# Designing a minibinder for a Haemonchus RGS domain-containing protein

A tyrosine on a helix, with a phenylalanine one turn further along, is the landmark of this site on an RGS domain-containing protein from Haemonchus. Every structure and binding outcome described here comes from computation rather than measurement.

The target sequence, possibly a single domain of the protein: MEDRATGNTDGFAMSIDIDGFDVADAPAVSTPAENGIVASDFLRTVLTLDLSKLVATEIVEFLPKFDDQQKSSEELVVNLMESIYLTKFFQNETTAAIEQRRQATA

The starting design, an 88-residue minibinder: RNVRIELRIRANDDTLTVRVREDRRDDRVRILRYPLRDLRNGQRVIIEFDDGRTIEIIFRVREDRDGRITITIIIINSNGDRLIIIIR

Initially, the binder's seventh strand forms backbone hydrogen bonds along the target's Val55 to Glu61 stretch, while its sheet covers the target's Tyr85 and Phe89. All substitutions are in the binder. Each mutant is made from and compared with the reference, the best design so far.

## Mutant 1

How does the mutant with I9T, R28W and I75M compare with the reference?

Prediction: It probably matches the reference. Methionine at position 75, in strand 6, keeps isoleucine's contacts with the target's Tyr85 and Phe89, as suits another hydrophobic side chain. Positions 9 and 28 make no lasting contact before or after. The binder shifts, trading contacts with target Val78 and Thr57 for others, including a salt bridge to target Glu75. The starting design stays.

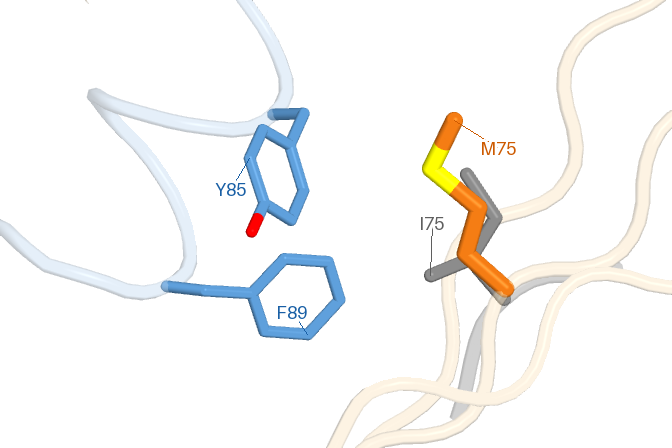
I75M beside target Tyr85 and Phe89, with the old side chain gray, the new one orange and target residues blue. These views use one predicted model apiece and draw its polar contacts as dashes; the text counts only contacts that most of the models share.

## Mutant 2

Does R19L make the binder–target association less stable?

Prediction: No, stability is about the same. Neither arginine nor leucine at this strand 2 position engages the target, which probably explains why losing the charge matters little. The reference is unchanged.

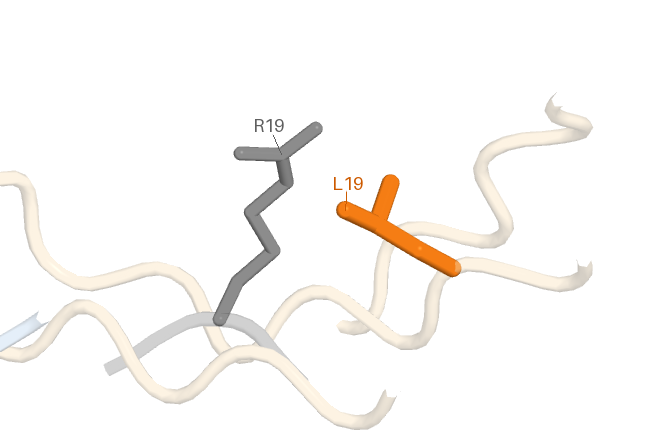
R19L, with the old binder overlaid on the new pose and no target residue near enough to draw.

## Mutant 3

What is the combined impact of I9S, A11V and I55V on binding?

Prediction: Negligible, most likely. Positions 9 and 11, in strand 1, remain without steady contacts. In strand 5, Ile55 rests against the target's Tyr85, which the shorter valine only grazes. The binder moves, and its Val3 meets that tyrosine, perhaps compensating, while its Arg8 leaves target Val78. None of these substitutions is kept.

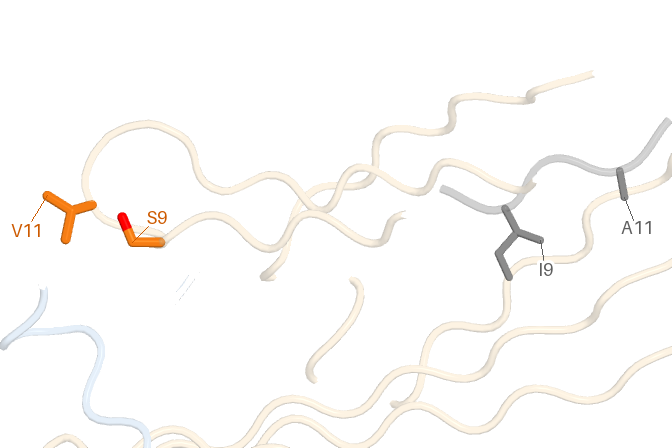
A11V and I9S, with the old binder overlaid on the new pose and no target residue within drawing range.

## Mutant 4

What do R8V, R82V and I84A do to affinity for the target?

Prediction: They leave it about unchanged. Valine at position 8 touches the target's Val78 as arginine does, and position 82 stays at the fringe of the interface. In strand 7, Ala84 preserves isoleucine's backbone hydrogen bonds to target Val55 and Thr57 and its contact with Ala56, suggesting that this pairing needs no large side chain. Binder Arg10 adds a salt bridge to target Glu74, but the reference stands.

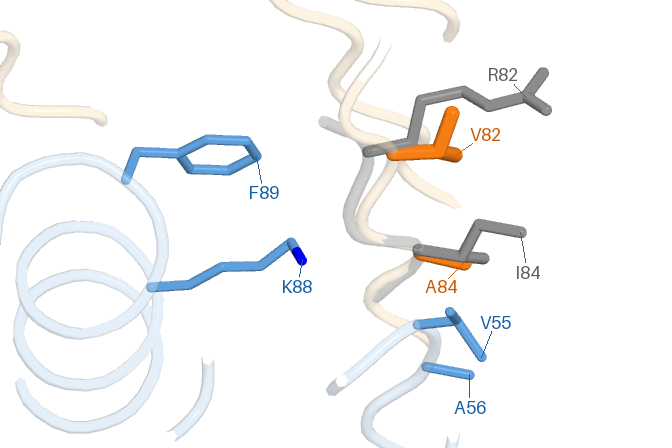
I84A and R82V with target Val55, Ala56, Lys88 and Phe89.

## Mutant 5

How does A11L perform against the reference?

Prediction: It probably outperforms the reference. Ala11, in strand 1, has no steady contact, whereas Leu11 forms a backbone hydrogen bond to the target's Glu74. Leucine's side chain cannot make such a bond, so it may help by settling the strand in a better position. A11L is carried forward.

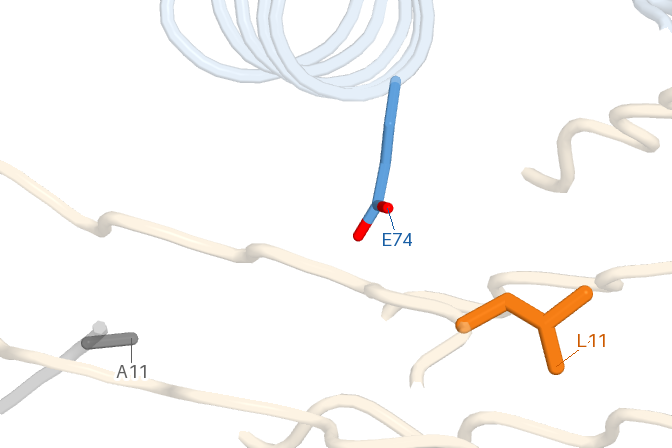
A11L near target Glu74, with the old binder overlaid on the new pose.

## Mutant 6

Does D81P destabilize the association?

Prediction: Yes, association becomes far less stable. Asp81, in strand 7, lies against the target's Phe89; with proline, the binder has no reliable modelled placement. Proline lacks a backbone amide hydrogen and restricts the chain, so it may distort the lead-in to the segment that pairs with the target. It is discarded.

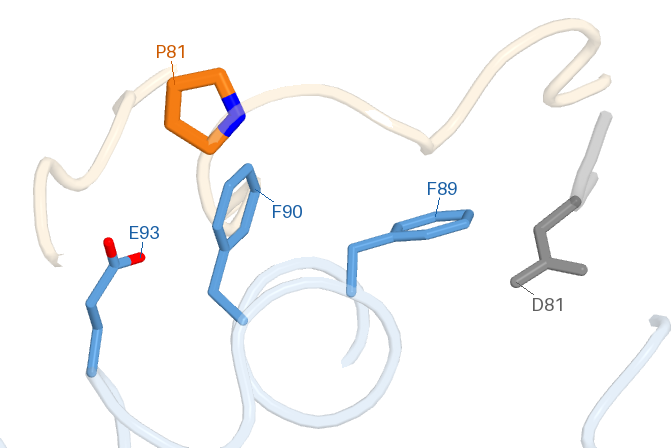
D81P overlaid on the earlier design's pose, with target Phe89, Phe90 and Glu93.

## Mutant 7

How would you describe the impact of I5V on binding?

Prediction: Negligible, most likely. Ile5, in strand 1, reaches the target's Tyr85 and Phe90. Valine, one carbon smaller, keeps only the tyrosine, so the Phe90 contact seems dispensable here. The reference retains isoleucine.

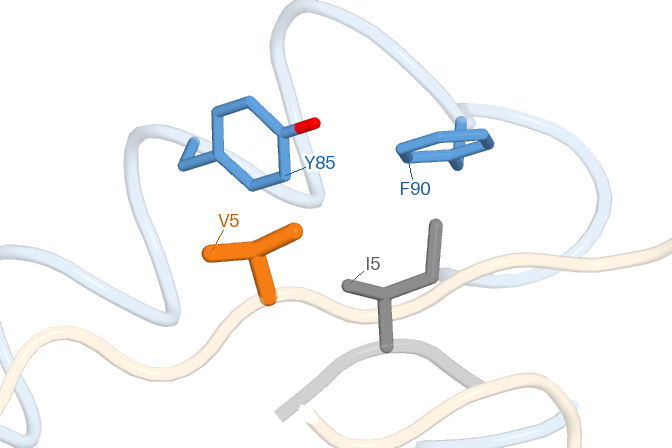
I5V with target Tyr85 and Phe90.

## Mutant 8

What happens to affinity with L83S and I84H?

Prediction: It falls sharply. In strand 7, Leu83 nestles among the target's Leu54, Ala56, Lys88 and Phe89, while Ile84 pairs with the target backbone. The mutant cannot be docked with confidence. Small, polar serine may leave the greasy patch uncovered, and histidine may crowd the pairing, but their effects cannot be separated. Both are dropped.

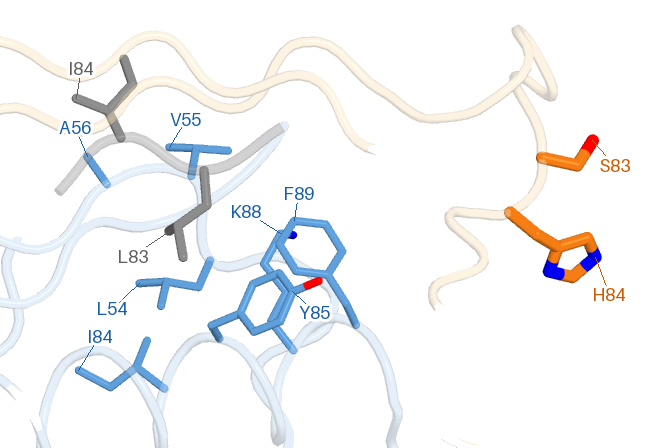
L83S and I84H overlaid on the earlier design's pose, with target Leu54, Val55, Ala56, Ile84, Tyr85, Lys88 and Phe89.

## Mutant 9

How does the mutant with V20A, E63R and D81E measure up?

Prediction: It probably outperforms the reference. Positions 20 and 63, in strands 2 and 5, have no lasting target contact in either design. Glu81 touches the target's Phe89 as aspartate does, and binder Arg10 gains contact with target Val78. These modest changes do not reveal which substitution helps. All three enter the reference.

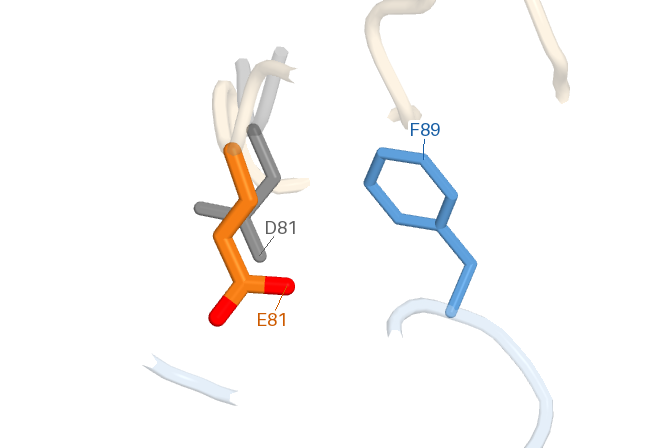
D81E beside target Phe89.

## Mutant 10

Do L7N, I55Y and I85L make the complex less stable?

Prediction: Yes, much less stable. Leu7, in strand 1, lies against the target's Tyr85 and makes a backbone hydrogen bond to it; polar asparagine does neither. Position 55 moves from target Phe90 to Phe89 as tyrosine, and Leu85 keeps target Met81 while adding Thr57. The binder shifts, gaining other contacts but losing Arg8's hold on target Glu75 and Val78. Loosening strand 1 is a plausible cause, though no substitution is isolated. The reference stays.

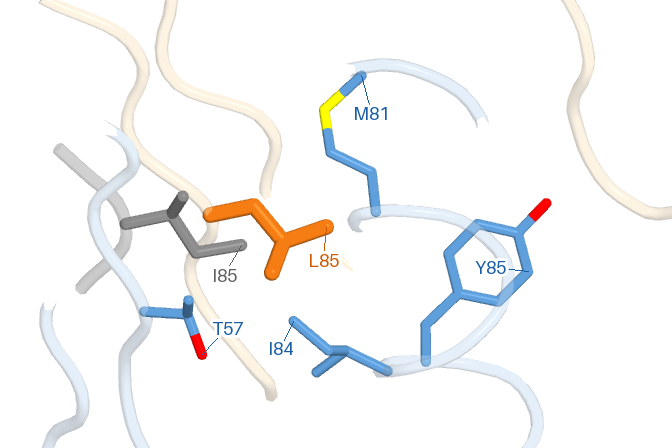
I85L with target Thr57, Met81, Ile84 and Tyr85.

## Mutant 11

What impact do R4I and L7A have on binding?

Prediction: Negative, most likely. The binder's loop residue Arg4 hydrogen-bonds to the target's Gln100, which isoleucine's side chain cannot do. Ala7 loses both of leucine's interactions with target Tyr85, and binder Arg10 leaves target Val78. As with asparagine, replacing Leu7 accompanies a decline, but R4I could also be responsible. Neither is kept.

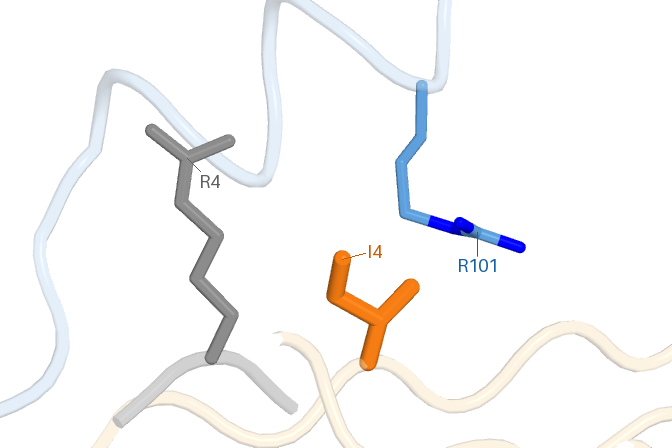
R4I near target Arg101, with the old binder overlaid on the new pose.

## Mutant 12

What do Y34F and N77V do to affinity?

Prediction: They raise it. Position 34, in strand 3, stays clear of the target. Position 77, in strand 6, touches the target's Phe89 before and after, but valine is nonpolar and favors strands, so it may suit that ring better than asparagine. Binder Arg4 also gains a hydrogen bond to target Thr94, and Arg10 settles against target Glu74. The substitutions share the credit and are both carried forward.

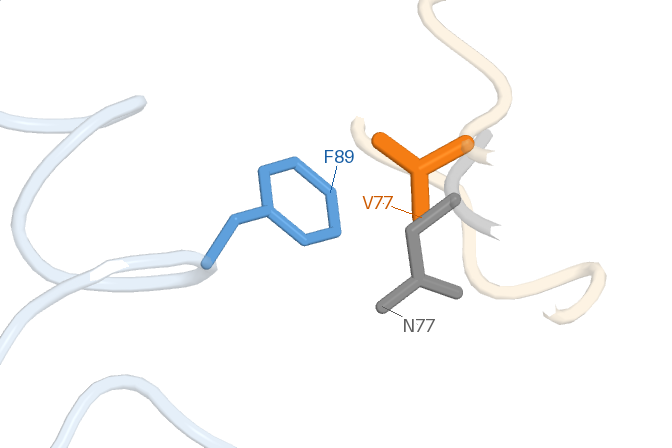
N77V beside target Phe89.

## Mutant 13

How does the mutant with L83M and I85V fare against the reference?

Prediction: It probably underperforms the reference by a wide margin. Binder Leu83 fits among the target's Leu54, Tyr85, Lys88 and Phe89, and binder Ile85 meets target Thr57 and Met81. The mutant yields no trustworthy bound arrangement. Both replacements are hydrophobic, suggesting that shape matters too on strand 7, though either could be the cause. They are rejected.

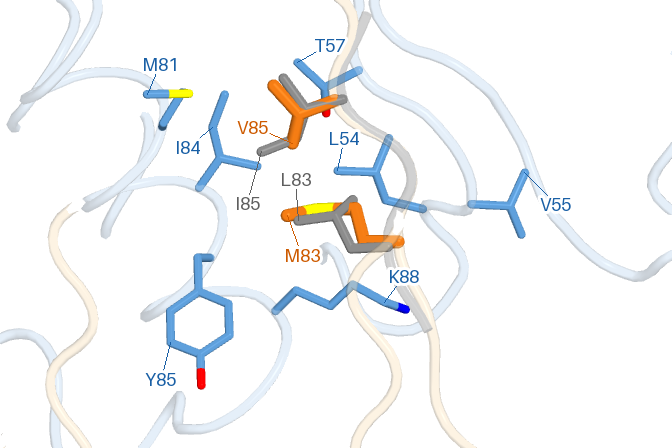
L83M and I85V with target Leu54, Val55, Thr57, Met81, Ile84, Tyr85 and Lys88.

## Mutant 14

Is the association less stable with E6S and R10I?

Prediction: Yes, far less stable. In strand 1, Arg10 forms salt bridges with the target's Glu74 and Glu75 and leans on Val78. Isoleucine retains only the Val78 contact. Glu6 merely brushes target Tyr85, and serine loses that. Removing the positive charge from an acidic patch is the likelier explanation, although it is not tested alone. The reference is unchanged.

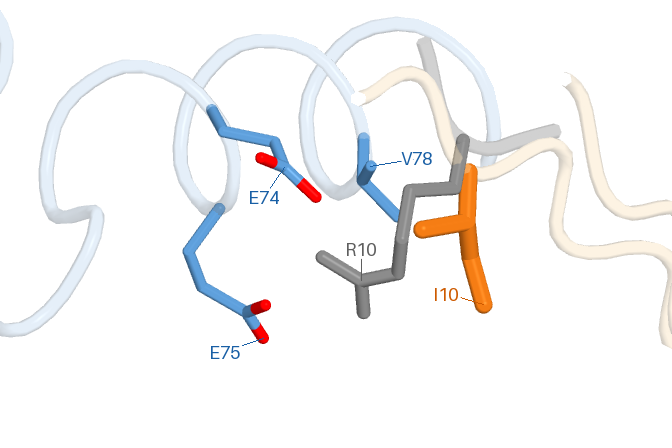
R10I with target Glu74, Glu75 and Val78.

## Mutant 15

How would you describe the effect of I84R on binding?

Prediction: Strongly negative, most likely. Binder Ile84 hydrogen-bonds through its backbone to the target's Val55 and Thr57 and touches Ala56. With arginine, no dependable complex emerges. Since alanine is tolerated in mutant 4, the likely problem is the long, charged replacement more than the loss of isoleucine's bulk. Ile84 stays.

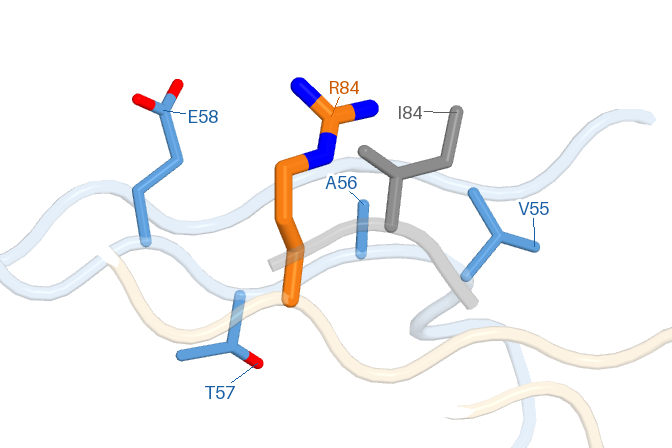
I84R with target Val55, Ala56, Thr57 and Glu58.

## Mutant 16

What do R4L and I84T do to affinity for the target?

Prediction: They lower it greatly. Arg4 lies along the target's Phe90, Glu93 and Thr94, hydrogen-bonding to the last, whereas leucine reaches only Ala97. Thr84 preserves isoleucine's backbone pairing and contact with target Ala56. Binder Ile5 also loses its backbone bond to target Tyr85. The contacts point toward R4L, without clearing I84T. Both are discarded.

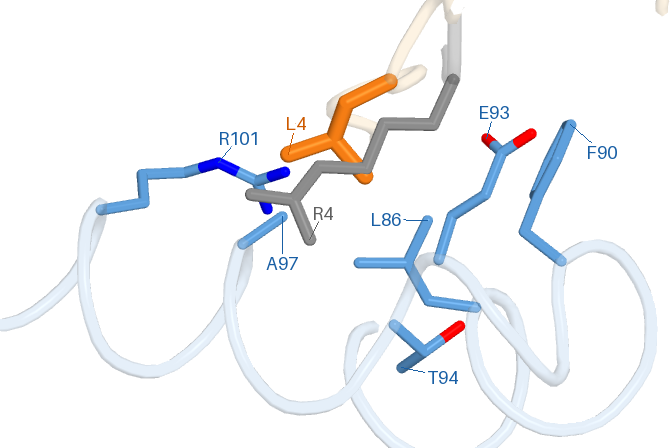
R4L with target Leu86, Phe90, Glu93, Thr94, Ala97 and Arg101.

## Mutant 17

How does D13E compare with the reference?

Prediction: It probably underperforms the reference severely. The binder's loop residue Asp13 touches the target's Pro64; glutamate, equally charged but longer, does not. Binder Arg4 loses target Phe90 and Thr94, and binder Glu6 approaches the like-charged target Glu82, despite new contacts with target Phe89. A changed loop shape may be unsettling strand 1, but the local contact alone hardly explains so large a drop. Asp13 stays.

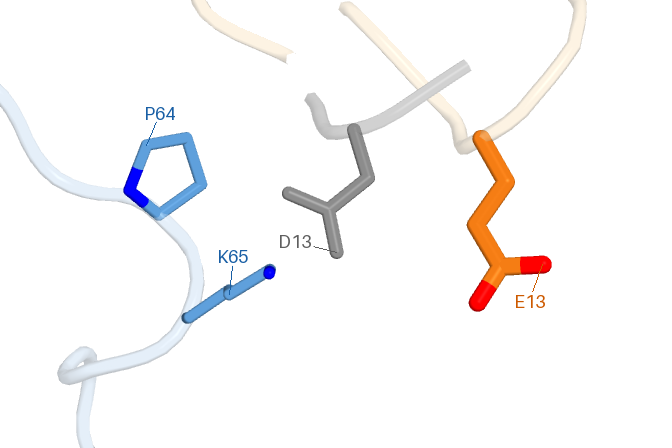
D13E with target Pro64 and Lys65.

## What does this target want from a binder?

The best design is mutant 12, carrying A11L, V20A, Y34F, E63R, N77V and D81E. It is predicted to bind far better than the starting design, with a confidently modelled interface.

Its sequence: RNVRIELRIRLNDDTLTVRAREDRRDDRVRILRFPLRDLRNGQRVIIEFDDGRTIEIIFRVRRDRDGRITITIIIIVSNGERLIIIIR

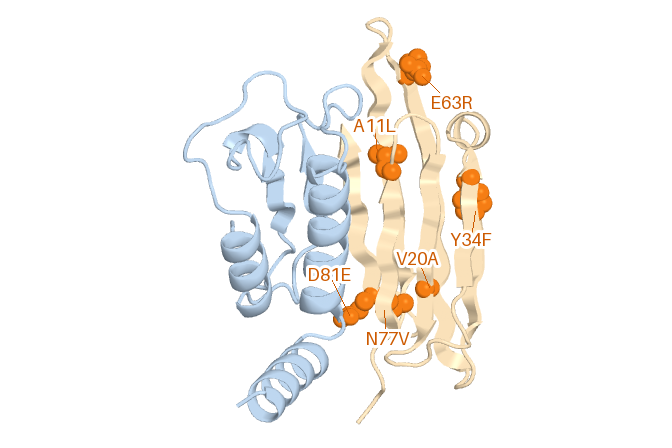
The final complex, with the target pale blue, the binder pale orange and side chains that differ from the start as orange spheres.

The predictions favor a binder strand that extends the target's sheet, with Ile84, Ile86 and Arg88 pairing along target Val55 to Glu61. Isoleucine, or apparently alanine, suits position 84. They also favor well-fitted hydrophobic side chains: binder Leu7, Ile75, Val77 and Leu83 around target Tyr85 and Phe89, and binder Ile9, Ile85 and Ile87 against target Met81.

At the edges, the models favor binder Arg10 facing target Glu74 and Glu75, Arg4 reaching target Thr94, leucine at position 11 and aspartate at 13. Binder Arg8 also forms salt bridges, but appears replaceable in an early design.

The clearest things to avoid, each predicted from a single substitution, are proline at binder position 81, arginine at 84 and glutamate at 13. Combined substitutions also caution against reshaping Leu83 and Ile85, replacing Leu7, or exchanging Arg4 or Arg10 for a hydrophobic residue.